Designing a minibinder against an mS41 SAM domain-containing protein

The target is the small ribosomal subunit protein mS41 SAM domain-containing protein from Pentapetalae.

Target sequence: MILVGAVKVGIPEFLNGIGKGVEQHAEKLESEFGDFQKLLVARTLKLKRLGLKCQERKMILKYAHKYRLGLWRPRAEPLKS

Starting binder: QEFSEEEFERQMSFARKVYREYMKRKGLSEGLEERFIFYAEEWYYKYRFDFDDEEDVEAYIEDFLQ

Computed backbone of the complex, before any changes:
Amino acid sequence: MILVGAVKVGIPEFLNGIGKGVEQHAEKLESEFGDFQKLLVARTLKLKRLGLKCQERKMILKYAHKYRLGLWRPRAEPLKS
Amino acid sequence: QEFSEEEFERQMSFARKVYREYMKRKGLSEGLEERFIFYAEEWYYKYRFDFDDEEDVEAYIEDFLQ
């Protein structure tokens, strides 16, 4: 489980943060990887086998790298209670 | 997932082959091959992208040339 502010970041949140069409794969990637940490360290071959196009894979892999280094996060607003 | 040095060399050899054919096909003659390979190495290790498919390598060449 990875937290950014008060919001849990999973595969849907990660892909929605990237946008540019990769968010359309959220259900498939969540089903196939099951764990956001596994997506963060994935190689392109598994994404290719799942039918993602080259540009989509490049985008996901680039943002996974940035996320792992703390250089980018999907947009999230803290929730107050 | 761990990749051997053998697999790395195989993929870079393939990337170099596709690069040369692409540049020849487009009529481009630039001394950028070693720069391209350095870019490909970065994407292989840093971004975990594989260079084992001609379409993927060509997409990288086009991105590199921008």

Every structure and outcome here is computed, and none rests on a binding measurement.

1. Problem: The starting binder has no reliable placement on the target, so its contacts are unknown. What happens on changing its loop arginine 48 to threonine and its helix 3 tyrosine 60 to valine? Solution: Predicted binding is about the same. The placement remains uncertain, and the starting design is kept.

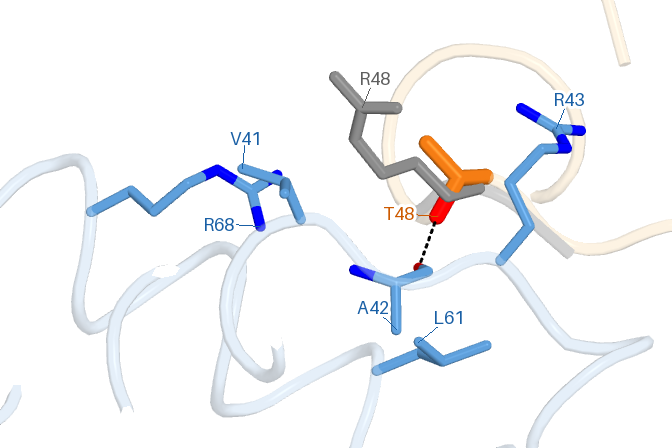
Binder arginine 48 (gray) to threonine (orange), with target Val41, Arg43 and Arg68 in blue. Throughout, dashed lines are the polar contacts of just the one model drawn; some don't hold up in repeat predictions, and the text doesn't count them.

2. Problem: What about binder phenylalanine 49 to valine in the loop, with aspartate 56 to methionine in helix 3? Solution: The pair underperforms the start in silico and is dropped. There are no dependable contacts to explain why.

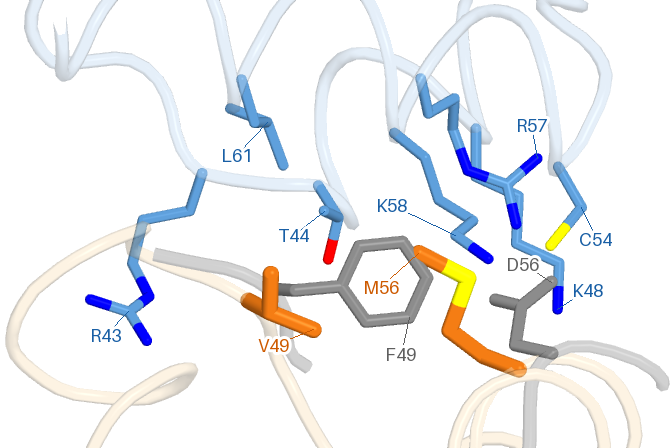
Binder phenylalanine 49 to valine and aspartate 56 to methionine, with target Thr44, Arg57 and Leu61.

3. Problem: How does the binder respond to tyrosine 47 to leucine in helix 2, plus aspartate 56 to phenylalanine? Solution: Predicted binding is weaker, so the start stays. The complex is again too uncertain to interpret.

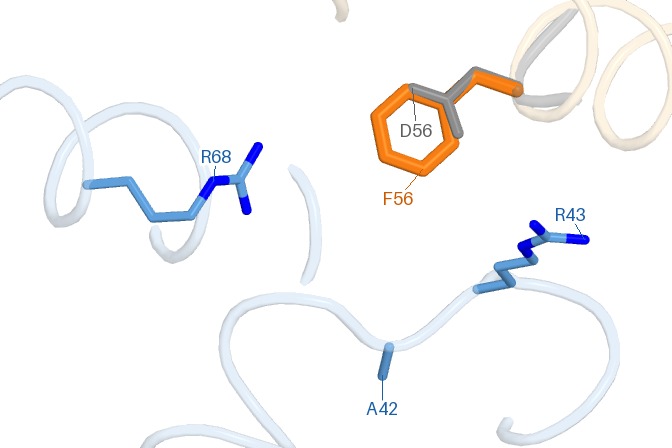
Binder aspartate 56 to phenylalanine, with the old binder overlaid on the new pose and target Ala42, Arg43 and Arg68 drawn.

4. Problem: What does binder arginine 48 to glycine do alone? Solution: It roughly matches the start in silico and is not adopted. Gly48 makes a backbone-to-backbone hydrogen bond with target Thr44, without evident benefit.

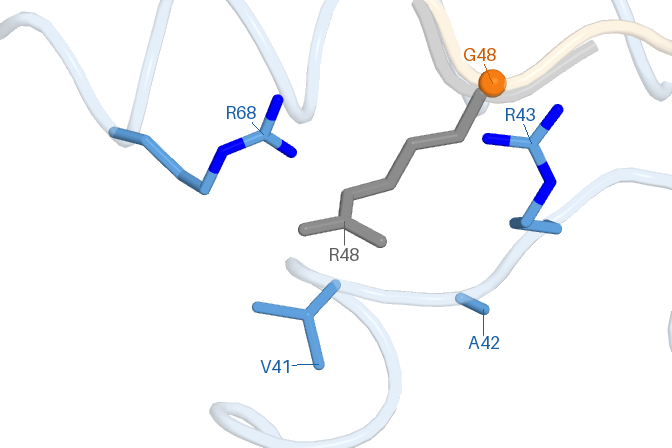
Binder arginine 48 to glycine, with target Val41, Arg43 and Arg68.

5. Problem: Binder aspartate 52 to glutamine in the loop and aspartate 56 to glutamine each remove a negative charge. What follows? Solution: This variant underperforms the start in silico and is discarded. Lost attraction to the target's basic residues is a possible cause, though no trustworthy placement supports it.

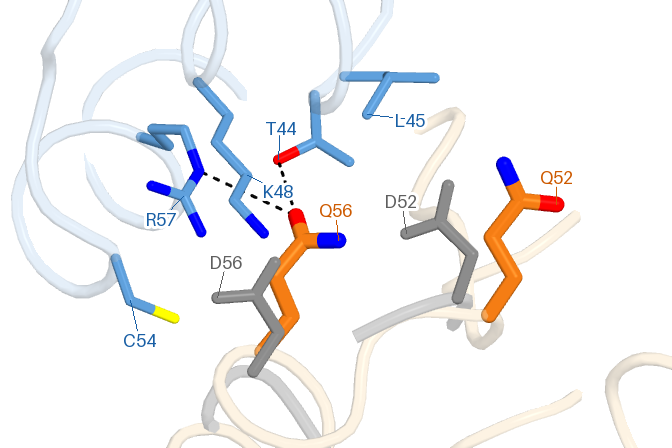
Binder aspartate 52 to glutamine and aspartate 56 to glutamine, with target Lys48 and Arg57.

6. Problem: Binder alanine 59 to serine adds a hydroxyl to helix 3, where the alanine has no known partner. How does it fare? Solution: Predicted binding is far stronger, and this becomes the best design so far. The binder now has a defined placement, with Ser59 hydrogen-bonded to target Lys58. A small polar partner for that lysine probably helps seat the helix.

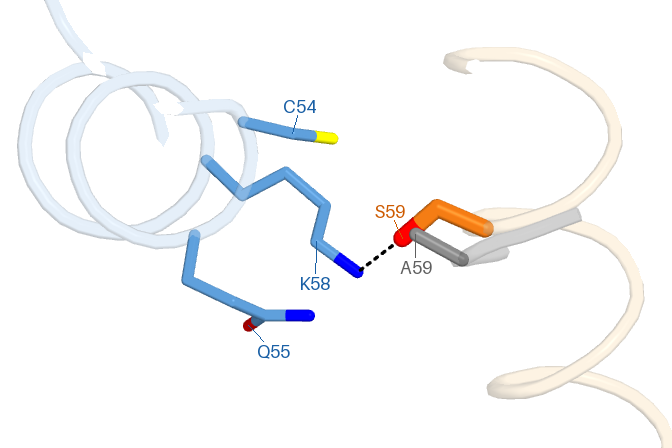
Binder alanine 59 to serine, with target Cys54, Gln55 and Lys58.

7. Problem: Binder Asp53, in the loop, forms a salt bridge with target Lys48, while Ser59 bonds to target Lys58. What comes of aspartate 53 to glutamate with serine 59 to tyrosine? Solution: In silico, the pair greatly underperforms the best design so far and is dropped. Glu53 keeps the bridge, while Tyr59 rests against target Cys54 and Gln55 without the hydrogen bond. The bulky ring may shift the interface, but neither replacement is tested alone.

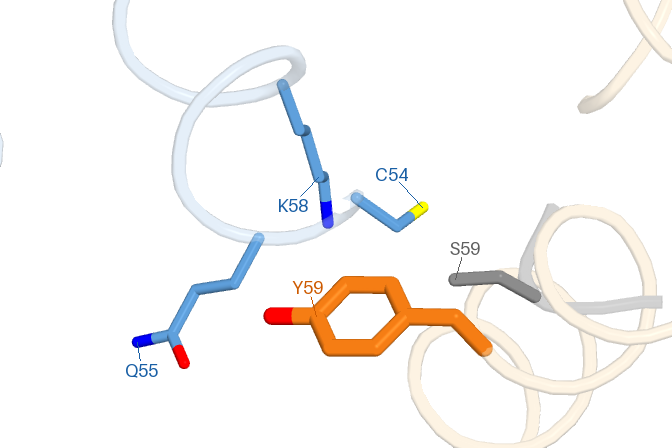
Binder serine 59 to tyrosine, with target Cys54, Gln55 and Lys58.

8. Problem: Binder Tyr44, in helix 2, lies against target Arg43 and hydrogen-bonds to it through the backbone. Binder Asp56 pairs with target Arg57. What do tyrosine 44 to methionine and aspartate 56 to serine bring? Solution: Predicted binding is much weaker, and neither is kept. The placement becomes uncertain. Losing the Asp56 salt bridge is a plausible cause, although the methionine may contribute.

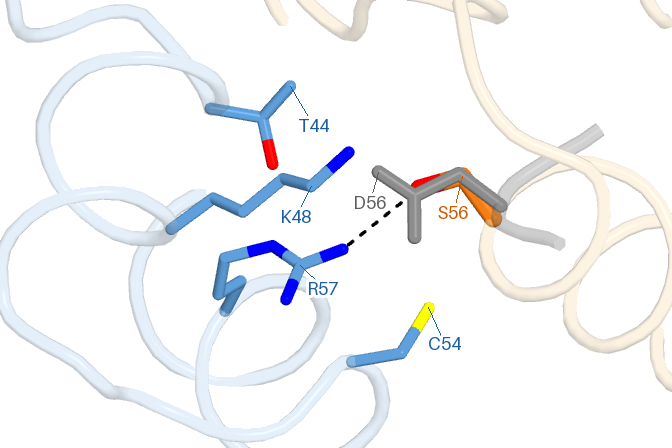
Binder aspartate 56 to serine, with target Cys54 and Arg57.

9. Problem: In helix 3, binder Asp63 forms a salt bridge with target Lys58. What is the effect of aspartate 63 to alanine? Solution: It underperforms in silico, so Asp63 stays. Ala63 only grazes Lys58, and the binder's loop loses backbone hydrogen bonds to target Arg43 and Thr44. The charge pair appears to help hold the binder in position.

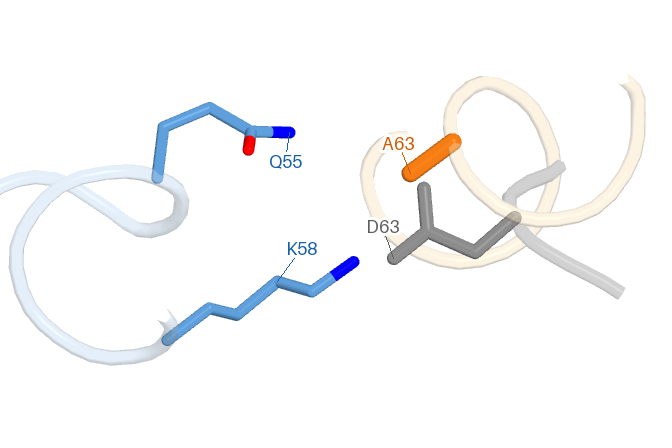
Binder aspartate 63 to alanine, with target Gln55 and Lys58.

10. Problem: Binder Asp53 and Asp56 pair with target Lys48 and Arg57, respectively. How does a round combining aspartate 53 to glutamate and aspartate 56 to glutamine turn out? Solution: It underperforms by a wide margin in silico and is set aside. No reliable placement remains. Lengthening one acid and neutralizing the other may disrupt the charge pairing, though their effects cannot be separated.

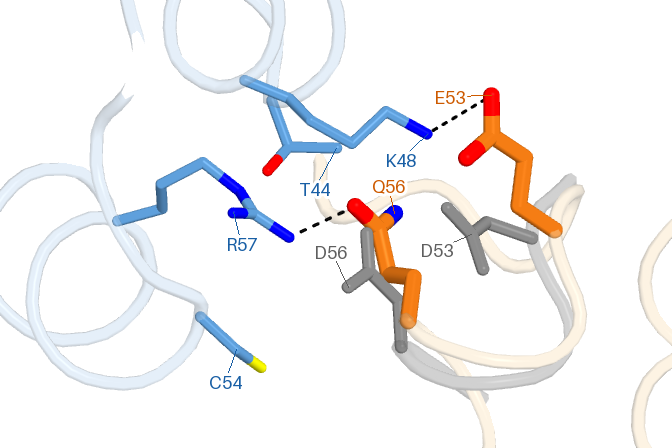
Binder aspartate 53 to glutamate and aspartate 56 to glutamine, with target Lys48 and Arg57.

11. Problem: Binder Phe49 nestles against target Lys58, Leu61 and Lys62, and its backbone bonds to target Arg43. What does phenylalanine 49 to glutamine do? Solution: Predicted binding is far weaker, and Phe49 is retained. Gln49 touches target Thr44 and Leu61 but neither lysine. A polar amide is probably a poor substitute for a ring covering leucine and the hydrocarbon stems of lysines.

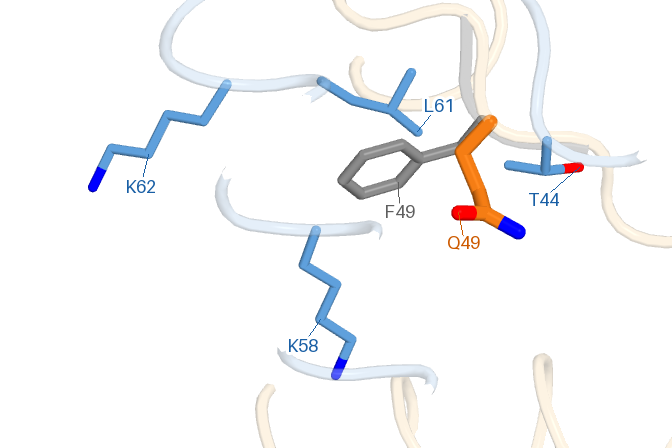
Binder phenylalanine 49 to glutamine, with target Thr44, Lys58, Leu61 and Lys62.

12. Problem: Binder Tyr47 contacts target Lys62 and His65, and binder Tyr60 leans on target Lys58. What results from tyrosine 47 to arginine with tyrosine 60 to phenylalanine? Solution: The pair outperforms the best design so far in silico, and both are carried forward alongside Ser59. Each new residue keeps the old one's partners. Elsewhere, binder Trp43 meets target Lys58, Phe49 trades target Arg43 and Lys62 for Thr44 and Arg57, and binder Arg48 is no longer close to target Arg68. Altered packing and reduced repulsion may explain the gain, but neither replacement can be credited alone.

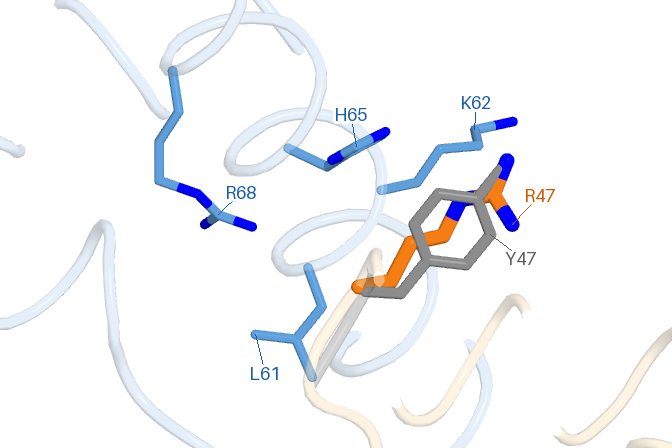
Binder tyrosine 47 to arginine, with target Lys62, His65 and Arg68.

13. Problem: In the loop, binder Asp50 forms a salt bridge with target Arg43 and touches target Thr44. What happens with aspartate 50 to glutamate? Solution: Much weaker predicted binding leaves Asp50 in place. Glu50 keeps the bridge but loses Thr44, while binder Arg48 parts from target Val41 and binder Lys46 loses its backbone bond to target Arg68. The extra methylene seems to displace the loop, even with the charge preserved.

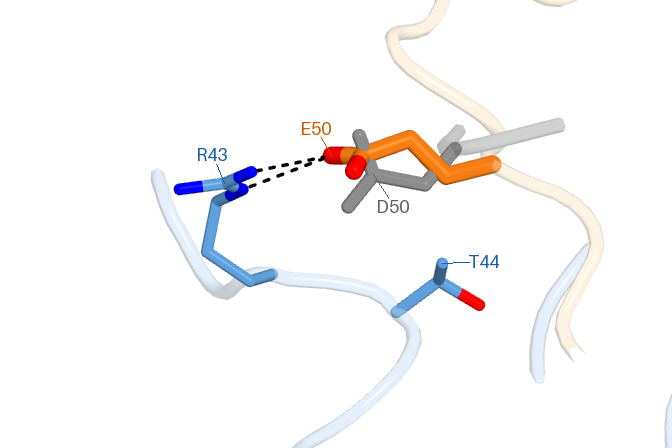
Binder aspartate 50 to glutamate, with target Arg43 and Thr44.

14. Problem: Binder Arg47 lies along target Lys62 and His65. How does arginine 47 to valine compare? Solution: It greatly underperforms in silico and is not kept. Val47 contacts target Leu61 and His65 but no longer Lys62. A short, branched side chain may lack the reach for this site and suit the helix less well.

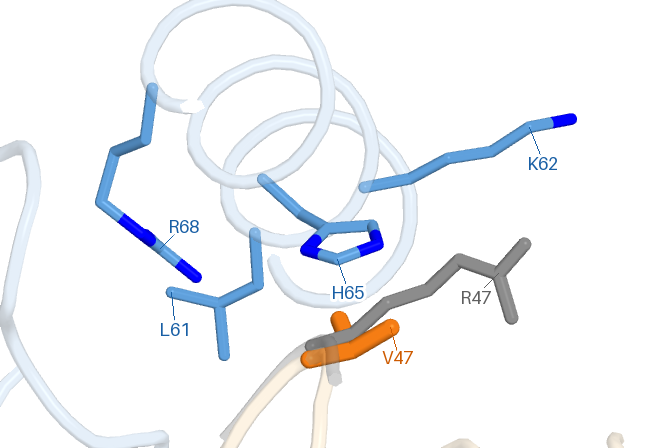
Binder arginine 47 to valine, with target Leu61, Lys62 and His65.

15. Problem: Binder Tyr44 now only brushes target Arg43. What does tyrosine 44 to aspartate do? Solution: Predicted binding is essentially unchanged, so Tyr44 stays. Asp44 gains a salt bridge and a backbone hydrogen bond to Arg43, while binder Ser59 loses its backbone bond to target Lys58. The gains and the loss may cancel.

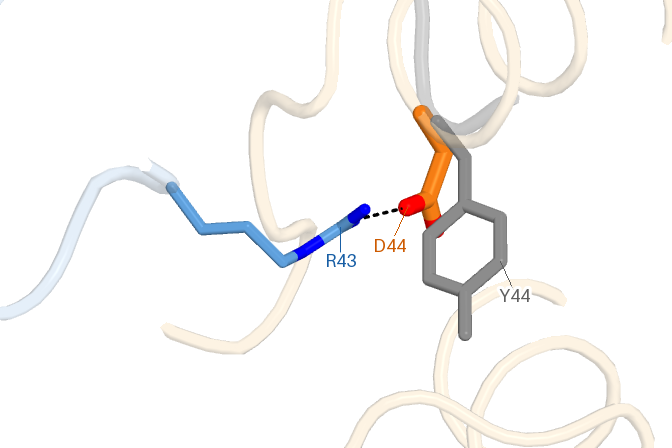
Binder tyrosine 44 to aspartate, with target Arg43.

16. Problem: With binder Tyr44 grazing target Arg43 and binder Phe60 resting on target Lys58, what follows from tyrosine 44 to glutamate plus phenylalanine 60 to glutamate? Solution: Predicted binding is far weaker, and both are dropped. The binder loses its defined placement. Because position 44 tolerates aspartate, losing the ring at 60 is the likelier cause, though this round does not isolate it.

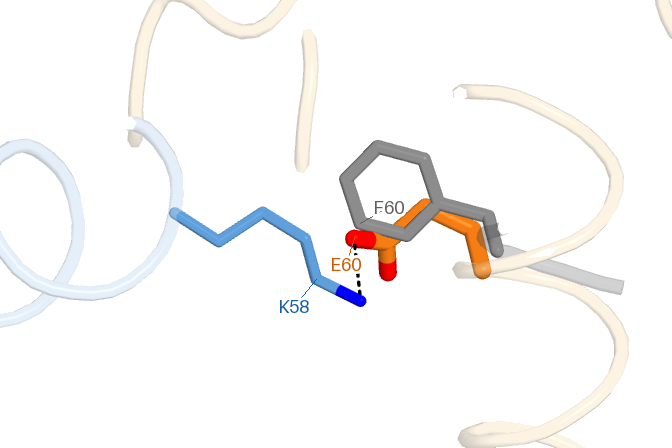
Binder phenylalanine 60 to glutamate, with target Lys58.

The best design overall comes from round 12 and carries tyrosine 47 to arginine, alanine 59 to serine and tyrosine 60 to phenylalanine. It far outperforms the start in silico, with a confidently modelled interface.

Final binder: QEFSEEEFERQMSFARKVYREYMKRKGLSEGLEERFIFYAEEWYYKRRFDFDDEEDVESFIEDFLQ

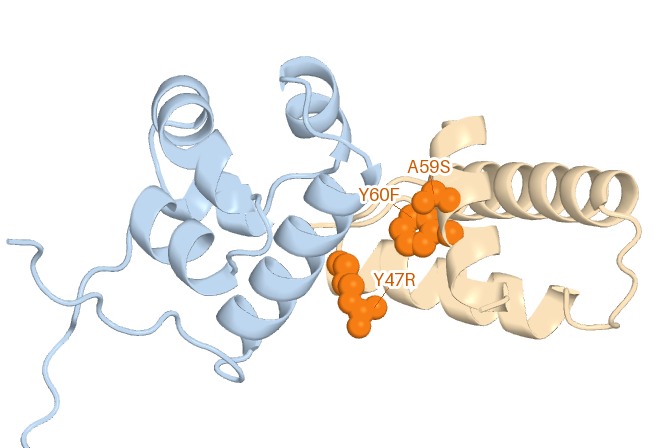
The final complex, with the target pale blue, the binder pale orange and side chains that differ from the start as orange spheres.

The predictions favor a binder that meets this target's basic surface with well-placed acids and aromatic rings. Target Lys58 is central: binder Ser59 offers it a small hydrogen-bonding side chain, Asp63 offers a negative charge, and Trp43, Phe49 and Phe60 lie against it. Phe49 also covers target Thr44, Arg57 and Leu61. Binder Asp50, Asp53 and Asp56 pair with target Arg43, Lys48 and Arg57, respectively, and a long side chain at binder position 47 reaches target Lys62 and His65.

Single replacements in the binder argue against a polar amide at 49, a longer acid at 50, a short branched residue at 47 and removal of the acid at 63. Paired replacements suggest, less firmly, avoiding bulk at 59, an acid at 60, a longer acid at 53 and loss of the aspartate at 56. Overall, the predictions favor side chains that fit in length and shape as well as charge, since keeping or adding a salt bridge does not by itself ensure stronger predicted binding.